Client: The target is an SCP2 domain-containing protein from Actinomycetota.

Target sequence: MIEDILKQFKSNLTDKNIDLSSIYFEITDIDKTFNLDSCVQINSSIEDGKFLKFKISTENLLLIVKGKKHPEDLLFNEKVKISGDISILAP

Starting minibinder: SMSARELQREIIRTLAEILDVLERRERRRERGEATEAAEAADDRELRRLRRRLRRLRRELKRVLPPGEENSPPSLRALAAKGAANN

Folding the sequences together gives this model.
């Protein structure tokens, strides 16, 4: 389920220059973290170095993917937490 | 007026400022140091930054070619491409 949602998120991205292997999603309702490039759960901590992590519920991630909510609205309502290096979005 | 590259850079800088405010706010809450005054100050700063972000995105849209929006480096860049372009 999360893998399919992330596959859709990945296919919706318009900027092909972003290093997806450095982007992670921590899904709060199941307490699992996924890599965006592979769409697969990781079993260990995110390595030190350049990464960007989104902490978000399955429900809210699905709303983003379906275009029903903008990530900015979720950020300011504290429904998503973003940590790491935001410059990854501007390669 | 700013170029598209300059606007993209300013959007990322604005996002970084927003994340800094949110991180400091969370640290205060985790340490039991949150107050109504501190949270109200955070809310005011976040509102100012959000207004700035919306202005920068509007200006970037004017500079980019019409048609499908190239998602600039921002949270909106991660939004669904298949969403209706209204």
């Amino acid at each position: 389920m999360i893998e399919d949602i992330l596959k859709q998120f990945k296919s919706n991205l318009t900027d092909k220059n972003i290093d997806l292997s450095s982007i992670y999603f921590e899904i709060t309702d199941i307490d699992k973290t996924f890599n965006l490039d592979s769409c697969v759960q990781i079993n260990s901590s995110i390595e030190d170095g350049k990464f960007l992590k989104f902490k978000i519920s399955t429900e809210n991630l699905l709303l983003i993917v379906k275009g029903k909510k903008h990530p900015e609205d979720l950020l300011f309502n504290e429904k998503v937490k973003i940590s790491g290096d935001i410059s990854i979005l501007a390669p | 007026s700013m170029s598209a590259r300059e606007l993209q850079r300013e959007i990322i800088r604005t996002l970084a400022e927003i994340l800094d405010v949110l991180e400091r706010r969370e640290r205060r809450r985790e340490r039991g140091e949150a107050t109504e005054a501190a949270e109200a100050a955070d809310d005011r700063e976040l509102r100012r930054l959000r207004r700035r972000l919306r202005r920068l995105r509007r200006e970037l849209k004017r500079v980019l070619p019409p048609g499908e929006e190239n998602s600039p480096p921002s949270l909106r860049a991660l939004a669904a491409k298949g969403a209706a372009n209204n």

Consultant: All structures and changes in binding here come from prediction, not measurement.

Client: What happens if the binder changes arginine 29 to histidine in helix 1 and arginine 57 to tyrosine in helix 2?

Consultant: The predicted effect is negative. The arginines form salt bridges with target Glu78 and Glu72, respectively. His29 makes no lasting contact, while Tyr57 hydrogen-bonds to Glu72 as the binder shifts. Losing positive charge beside these acids probably matters.

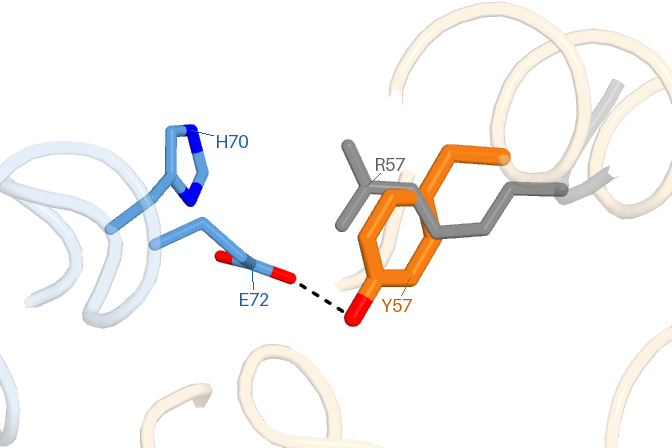
Arginine 57 to tyrosine near target His70 and Glu72, with the old side chain gray, the new orange and the target blue. These views use one predicted model apiece and draw its polar contacts as dashes; the text counts only contacts that most of the models share.

Client: And arginine 50 to valine with arginine 57 to histidine, both in helix 2?

Consultant: This mutant scores far below the parent sequence, still the starting design, and has no reliable predicted placement. Arg50 normally bridges target Glu72 and Asp73 and lies against Phe76. Valine offers neither that charge nor that reach.

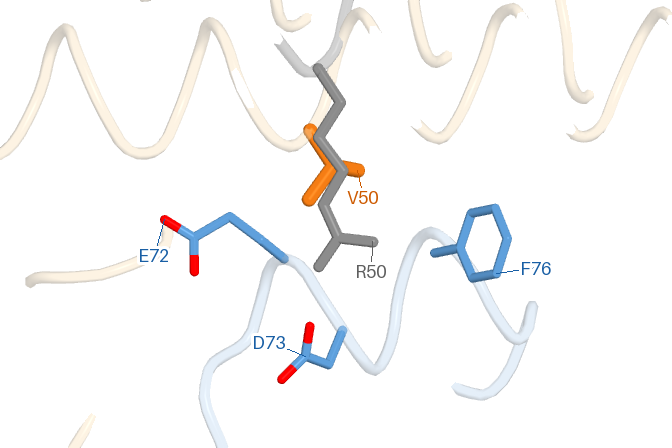
Arginine 50 to valine near target Glu72, Asp73 and Phe76.

Client: What about alanine 80 to glycine, in the binder's loop?

Consultant: It is predicted to stabilize the complex and becomes the parent sequence. Neither residue holds a steady contact, but the binder resettles: its Ile12, Pro73 and Leu75 gain target Ser87, Gly67 and Leu13, respectively, while Leu75 leaves Pro71. Glycine's flexibility may permit this.

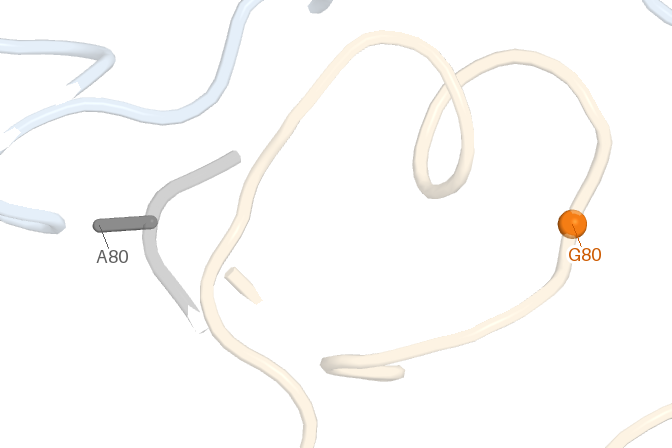
Alanine 80 to glycine, with the old binder overlaid on the new pose and no target residue close enough to draw.

Client: Next, arginine 50 to methionine, arginine 54 to isoleucine, arginine 57 to alanine and, in the loop, proline 72 to alanine?

Consultant: These are expected to hurt badly, leaving the binding position uncertain. Binder Pro72 only grazes target Asn12, and Arg54 has no steady partner in this parent. The likelier cost is helix 2's salt bridges to target Glu72 and Asp73.

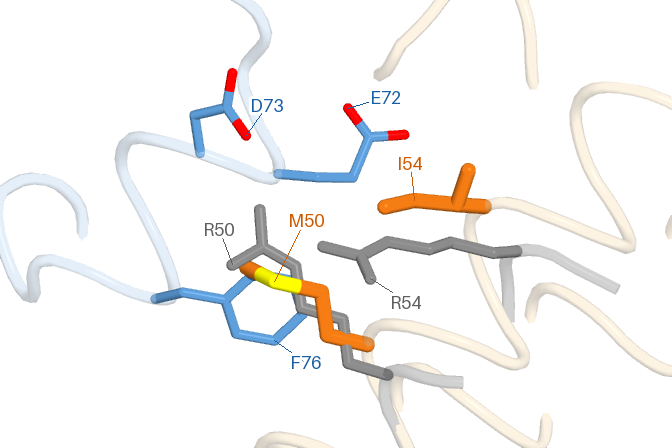
Arginine 50 to methionine and arginine 54 to isoleucine near target Glu72, Asp73 and Phe76.

Client: Arginine 50 to isoleucine, with alanine 79 to phenylalanine in the loop?

Consultant: The predicted effect is strongly negative, and no dependable complex emerges. Isoleucine cannot replace Arg50's salt bridges, and a bulky ring may not fit where Ala79 meets target Leu89.

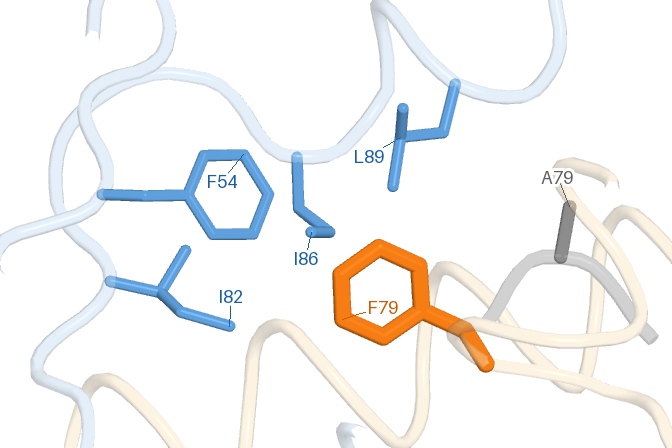
Alanine 79 to phenylalanine, overlaid on the earlier pose, near target Phe54, Ile82, Ile86 and Leu89.

Client: Leucine 53 to valine alone, in helix 2?

Consultant: That scores below the parent sequence. Leucine rests against target Glu72, which the shorter valine hardly reaches. The binder moves, and its Leu15 and Leu75 lose target Ile86 and Ile23, respectively. Leucine's length seems to help seat the helix.

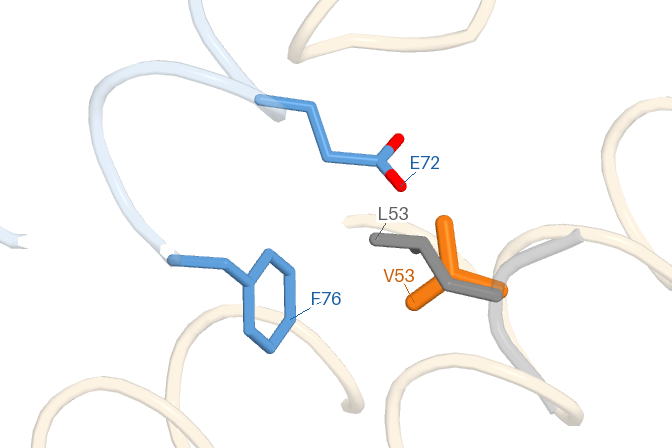
Leucine 53 to valine near target Glu72 and Phe76.

Client: Isoleucine 12 to threonine and alanine 16 to glycine in helix 1, plus arginine 57 to alanine and the loop's leucine 78 to glutamate?

Consultant: Together they are predicted to destabilize the complex severely, with no trustworthy arrangement. Binder Ile12 covers target Ile86, Ser87 and Ala90, while Leu78 sits among Phe54, Pro71, Glu72 and Leu89. Polar replacements probably suit these largely nonpolar surfaces poorly. Glycine may also loosen the helix, and Arg57's salt bridge goes.

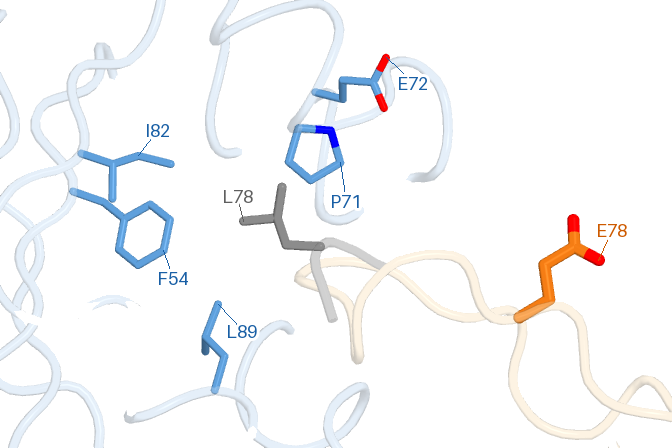
Leucine 78 to glutamate, overlaid on the earlier pose, near target Phe54, Pro71, Glu72 and Leu89.

Client: Arginine 57 to leucine, with leucine 75 to phenylalanine, leucine 78 to arginine and alanine 83 to glycine in the loop?

Consultant: The mutant falls far below the parent sequence, and its predicted placement is unreliable. Binder Leu75 normally nestles among target Phe9, Leu13, Ile23, Phe54 and Leu89. Adding bulk there and charge at 78 may disrupt that packing, though Arg57's salt bridge is lost too.

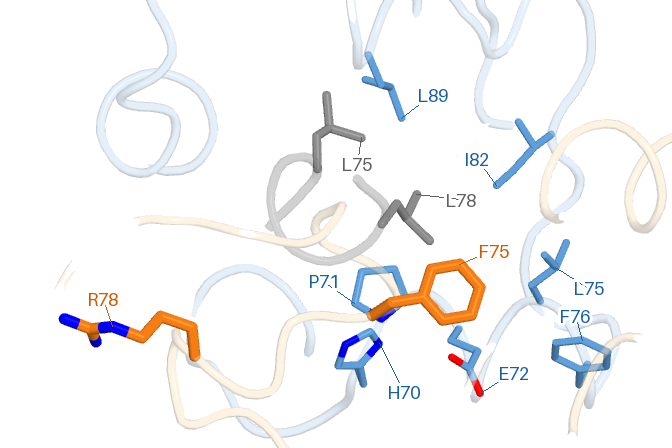
Leucine 75 to phenylalanine and leucine 78 to arginine, overlaid on the earlier pose, near target Pro71, Glu72, Ile82 and Leu89.

Client: Alanine 77 to arginine, also in the loop?

Consultant: The predicted effect is neutral, so the parent sequence stays. Alanine's contact with target His70 disappears and arginine finds no steady partner, while binder Leu22 gains target Glu78. The position appears tolerant.

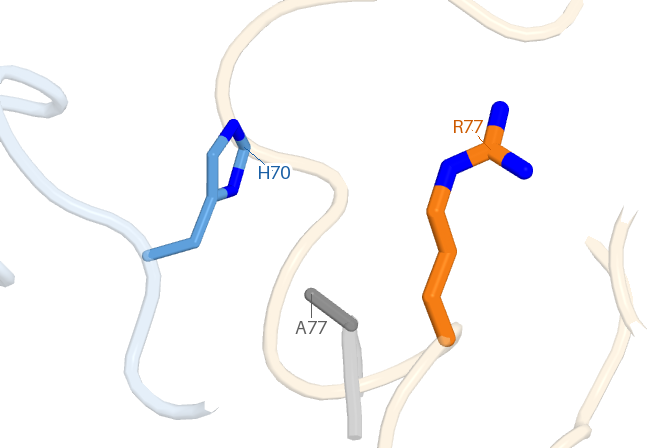
Alanine 77 to arginine near target His70.

Client: Leucine 22 to lysine in helix 1, arginine 50 to lysine, arginine 57 to isoleucine and the loop's serine 74 to glycine?

Consultant: They are expected to hurt greatly, and the model cannot settle on a placement. Charge arrives where binder Leu22 meets target Leu75, Arg57's salt bridge goes, and Ser74 no longer offers a side chain to target Asn12. Lys50 stays positive, but its own effect cannot be separated.

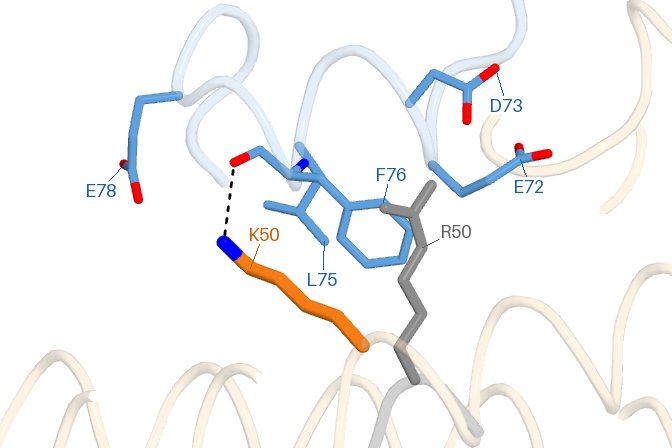
Arginine 50 to lysine near target Glu72, Asp73 and Phe76.

Client: Alanine 16 to lysine in helix 1, with arginine 76 to alanine in the loop?

Consultant: This pair scores above the parent sequence and replaces it. Lysine's long chain lies against target Ile86, which alanine only brushes. Ala76 gives up a hydrogen bond to target Thr14 and skims Leu13 and Ile18. Binder Leu22 and Arg25 also engage target Glu78, although some loop contacts lapse. Either replacement could be responsible.

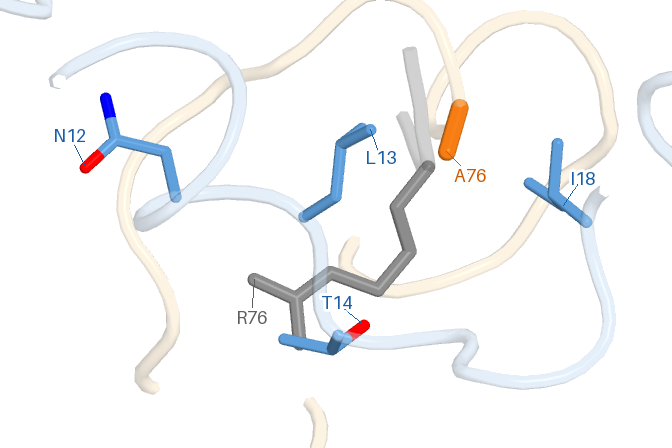
Arginine 76 to alanine near target Asn12, Leu13, Thr14 and Ile18.

Client: Leucine 22 to phenylalanine, with asparagine 85 to leucine near the binder's C-terminus?

Consultant: They score about level with the parent sequence and are not kept. Phe22 adds target Phe76 to its existing partners Leu75 and Glu78, and Leu85 meets target His70 more fully. The extra contacts bring no clear predicted gain.

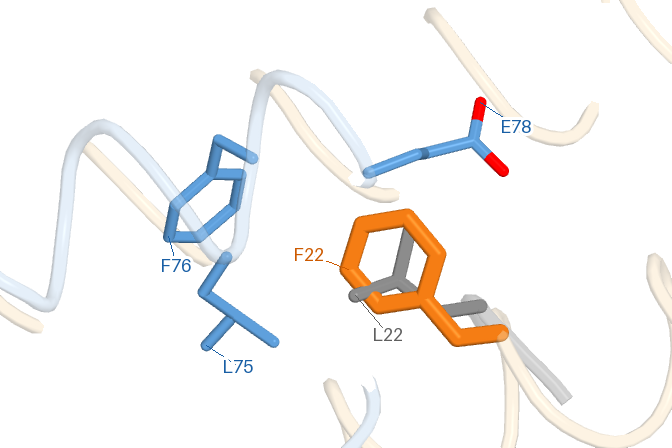
Leucine 22 to phenylalanine near target Leu75, Phe76 and Glu78.

Client: Isoleucine 18 to glutamate and leucine 22 to threonine in helix 1, with leucine 46 to arginine and arginine 54 to lysine in helix 2?

Consultant: The predicted effect is sharply negative, with no credible docking. Binder Ile18, Leu46 and Leu22 cover target Phe76 and Leu75, a greasy patch probably ill served by charged or polar groups. Lys54 at least keeps the charge that Arg54 offers target Glu72 in this parent.

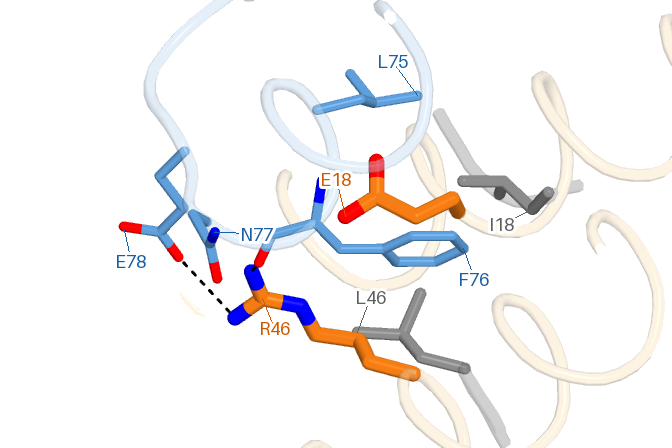
Leucine 46 to arginine and isoleucine 18 to glutamate near target Leu75, Phe76 and Glu78.

Client: Leucine 22 to lysine, leucine 53 to alanine, arginine 57 to isoleucine and leucine 78 to isoleucine?

Consultant: These are predicted to destabilize the complex greatly, leaving its geometry unresolved. Binder residues 53, 57 and 78 all contact target Glu72 in the parent, so that site probably loses both packing and charge pairing. Lys22 again puts charge beside target Leu75.

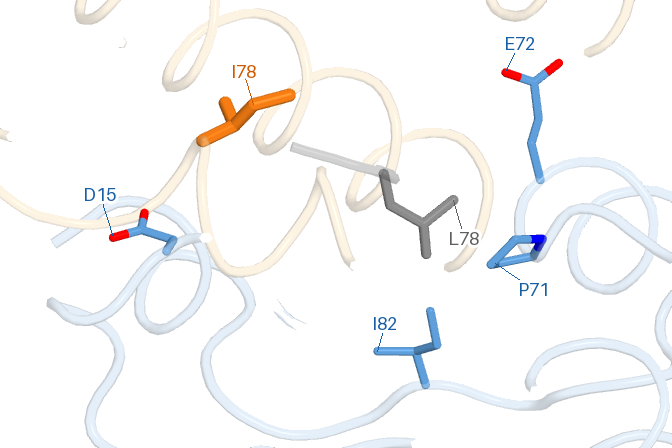
Leucine 78 to isoleucine, overlaid on the earlier pose, near target Asp15, Pro71, Glu72 and Ile82.

Client: Arginine 50 to threonine with leucine 75 to tyrosine?

Consultant: That scores far below the parent sequence. Thr50 keeps target Phe76 but loses both salt bridges. As the binder shifts, Tyr75 lies by target Glu72 and Leu89, away from leucine's site among Phe9, Phe25, Phe54 and Pro71. Both losses plausibly contribute.

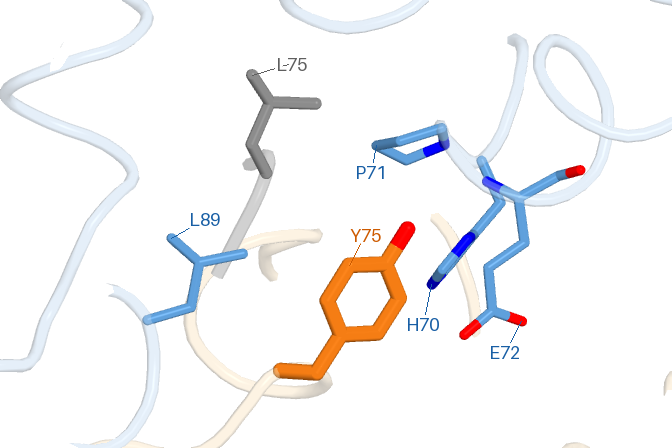
Leucine 75 to tyrosine, with the old binder overlaid on the new pose, near target His70, Pro71, Glu72 and Leu89.

Client: Arginine 50 to valine with alanine 77 to serine?

Consultant: The pair is expected to hurt considerably. Ser77 gains a hydrogen bond to target His70, but Val50 retains only Phe76, and binder Arg25 loses its bridge to target Glu78. Since position 77 tolerates arginine, the missing Arg50 is the likelier cause.

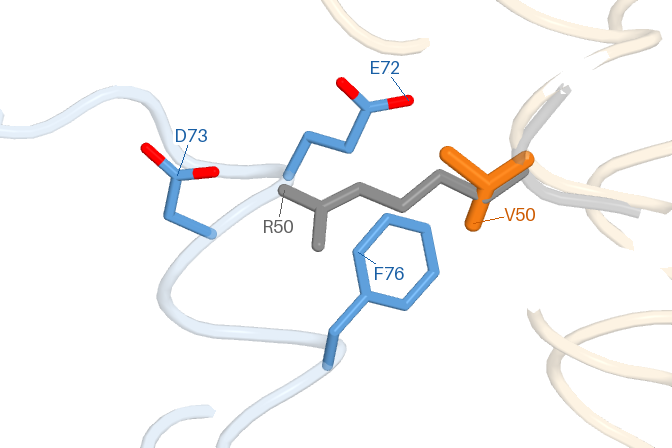
Arginine 50 to valine near target Glu72, Asp73 and Phe76.

Client: Glutamate 36 to proline in helix 2, with asparagine 70 to histidine, serine 74 to glycine and asparagine 85 to leucine in the loop?

Consultant: The predicted effect is positive, making this the parent sequence. Leu85 leans on target His70 and Glu72, where asparagine barely reaches His70. Positions 36 and 70 make no steady contact before or after, and 74 only light ones. The binder repositions: its Ser71 hydrogen-bonds to target Asp15 and its Leu53 gains Phe76, while Arg54 loses its salt bridge. No single replacement can take the credit.

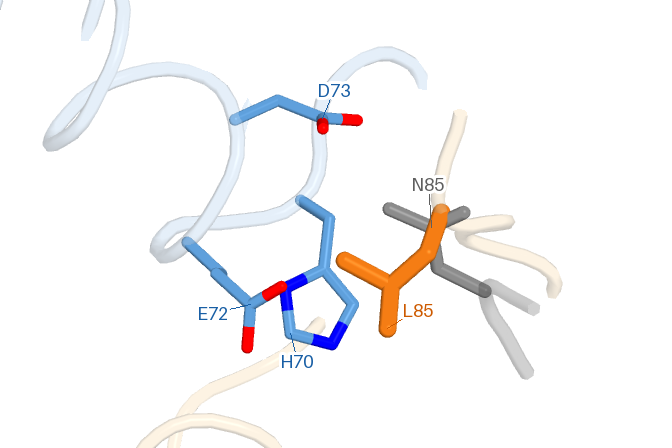
Asparagine 85 to leucine near target His70, Glu72 and Asp73.

Client: Lysine 16 to isoleucine and arginine 25 to asparagine in helix 1, with arginine 50 to phenylalanine and leucine 75 to phenylalanine?

Consultant: This mutant scores far below the parent sequence. Ile16 keeps target Ile86, and Phe75 enters a pocket including target Phe9, Phe25 and Phe54. However, positions 25 and 50 lose their salt bridges, and binder Ile18, Leu46 and Leu53 slip off target Phe76. The new aromatic packing apparently cannot compensate.

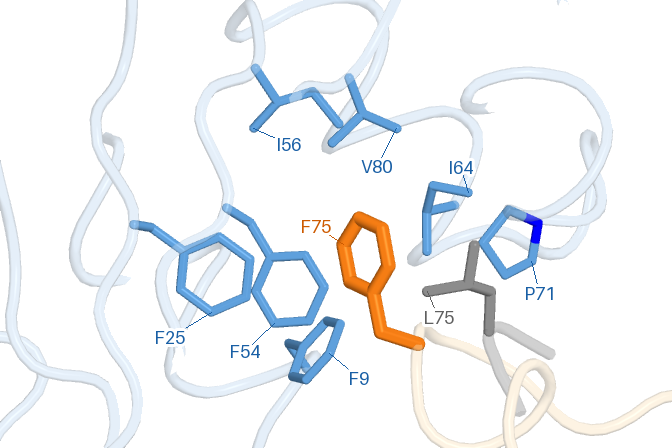
Leucine 75 to phenylalanine, with the old binder overlaid on the new pose, near target Phe9, Phe25, Phe54 and Ile64.

Client: Which design is best overall?

Consultant: The current parent sequence, which scores far above the start and has a confidently predicted interface. It carries Lys16, Pro36, His70, Gly74, Ala76, Gly80 and Leu85.

Final sequence: SMSARELQREIIRTLKEILDVLERRERRRERGEATPAAEAADDRELRRLRRRLRRLRRELKRVLPPGEEHSPPGLAALAGKGAALN

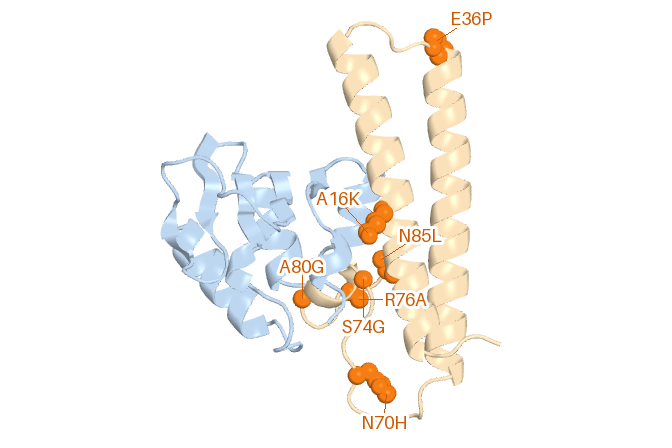
The final complex, with the target pale blue, the binder pale orange and the changed side chains as orange spheres.

Client: What does this target want from a binder?

Consultant: The predictions favor charge pairing around a nonpolar core. Binder Arg50 and Arg57 meet target Glu72, with Arg50 also reaching Asp73. Binder Arg25 and Arg29 meet target Glu78, while Glu23 and Glu26 pair with target Lys81. Every mutant lacking Arg50 scores far lower, though always alongside other replacements.

Hydrophobic side chains at binder 18, 46 and 53 cover target Phe76, and those at 19 and 22 cover target Leu75. In the loop, leucines at 75 and 78 reach target Ile82, Phe9, Phe54 and Leu89, and Gly80 makes a backbone hydrogen bond with target Ile64.

The predictions argue against stripping the bridging arginines, shortening binder Leu53, or placing polar groups on the nonpolar patches. Aromatic residues at binder 75 appear only in lower-scoring combinations, and extra contacts alone do not ensure better predicted binding.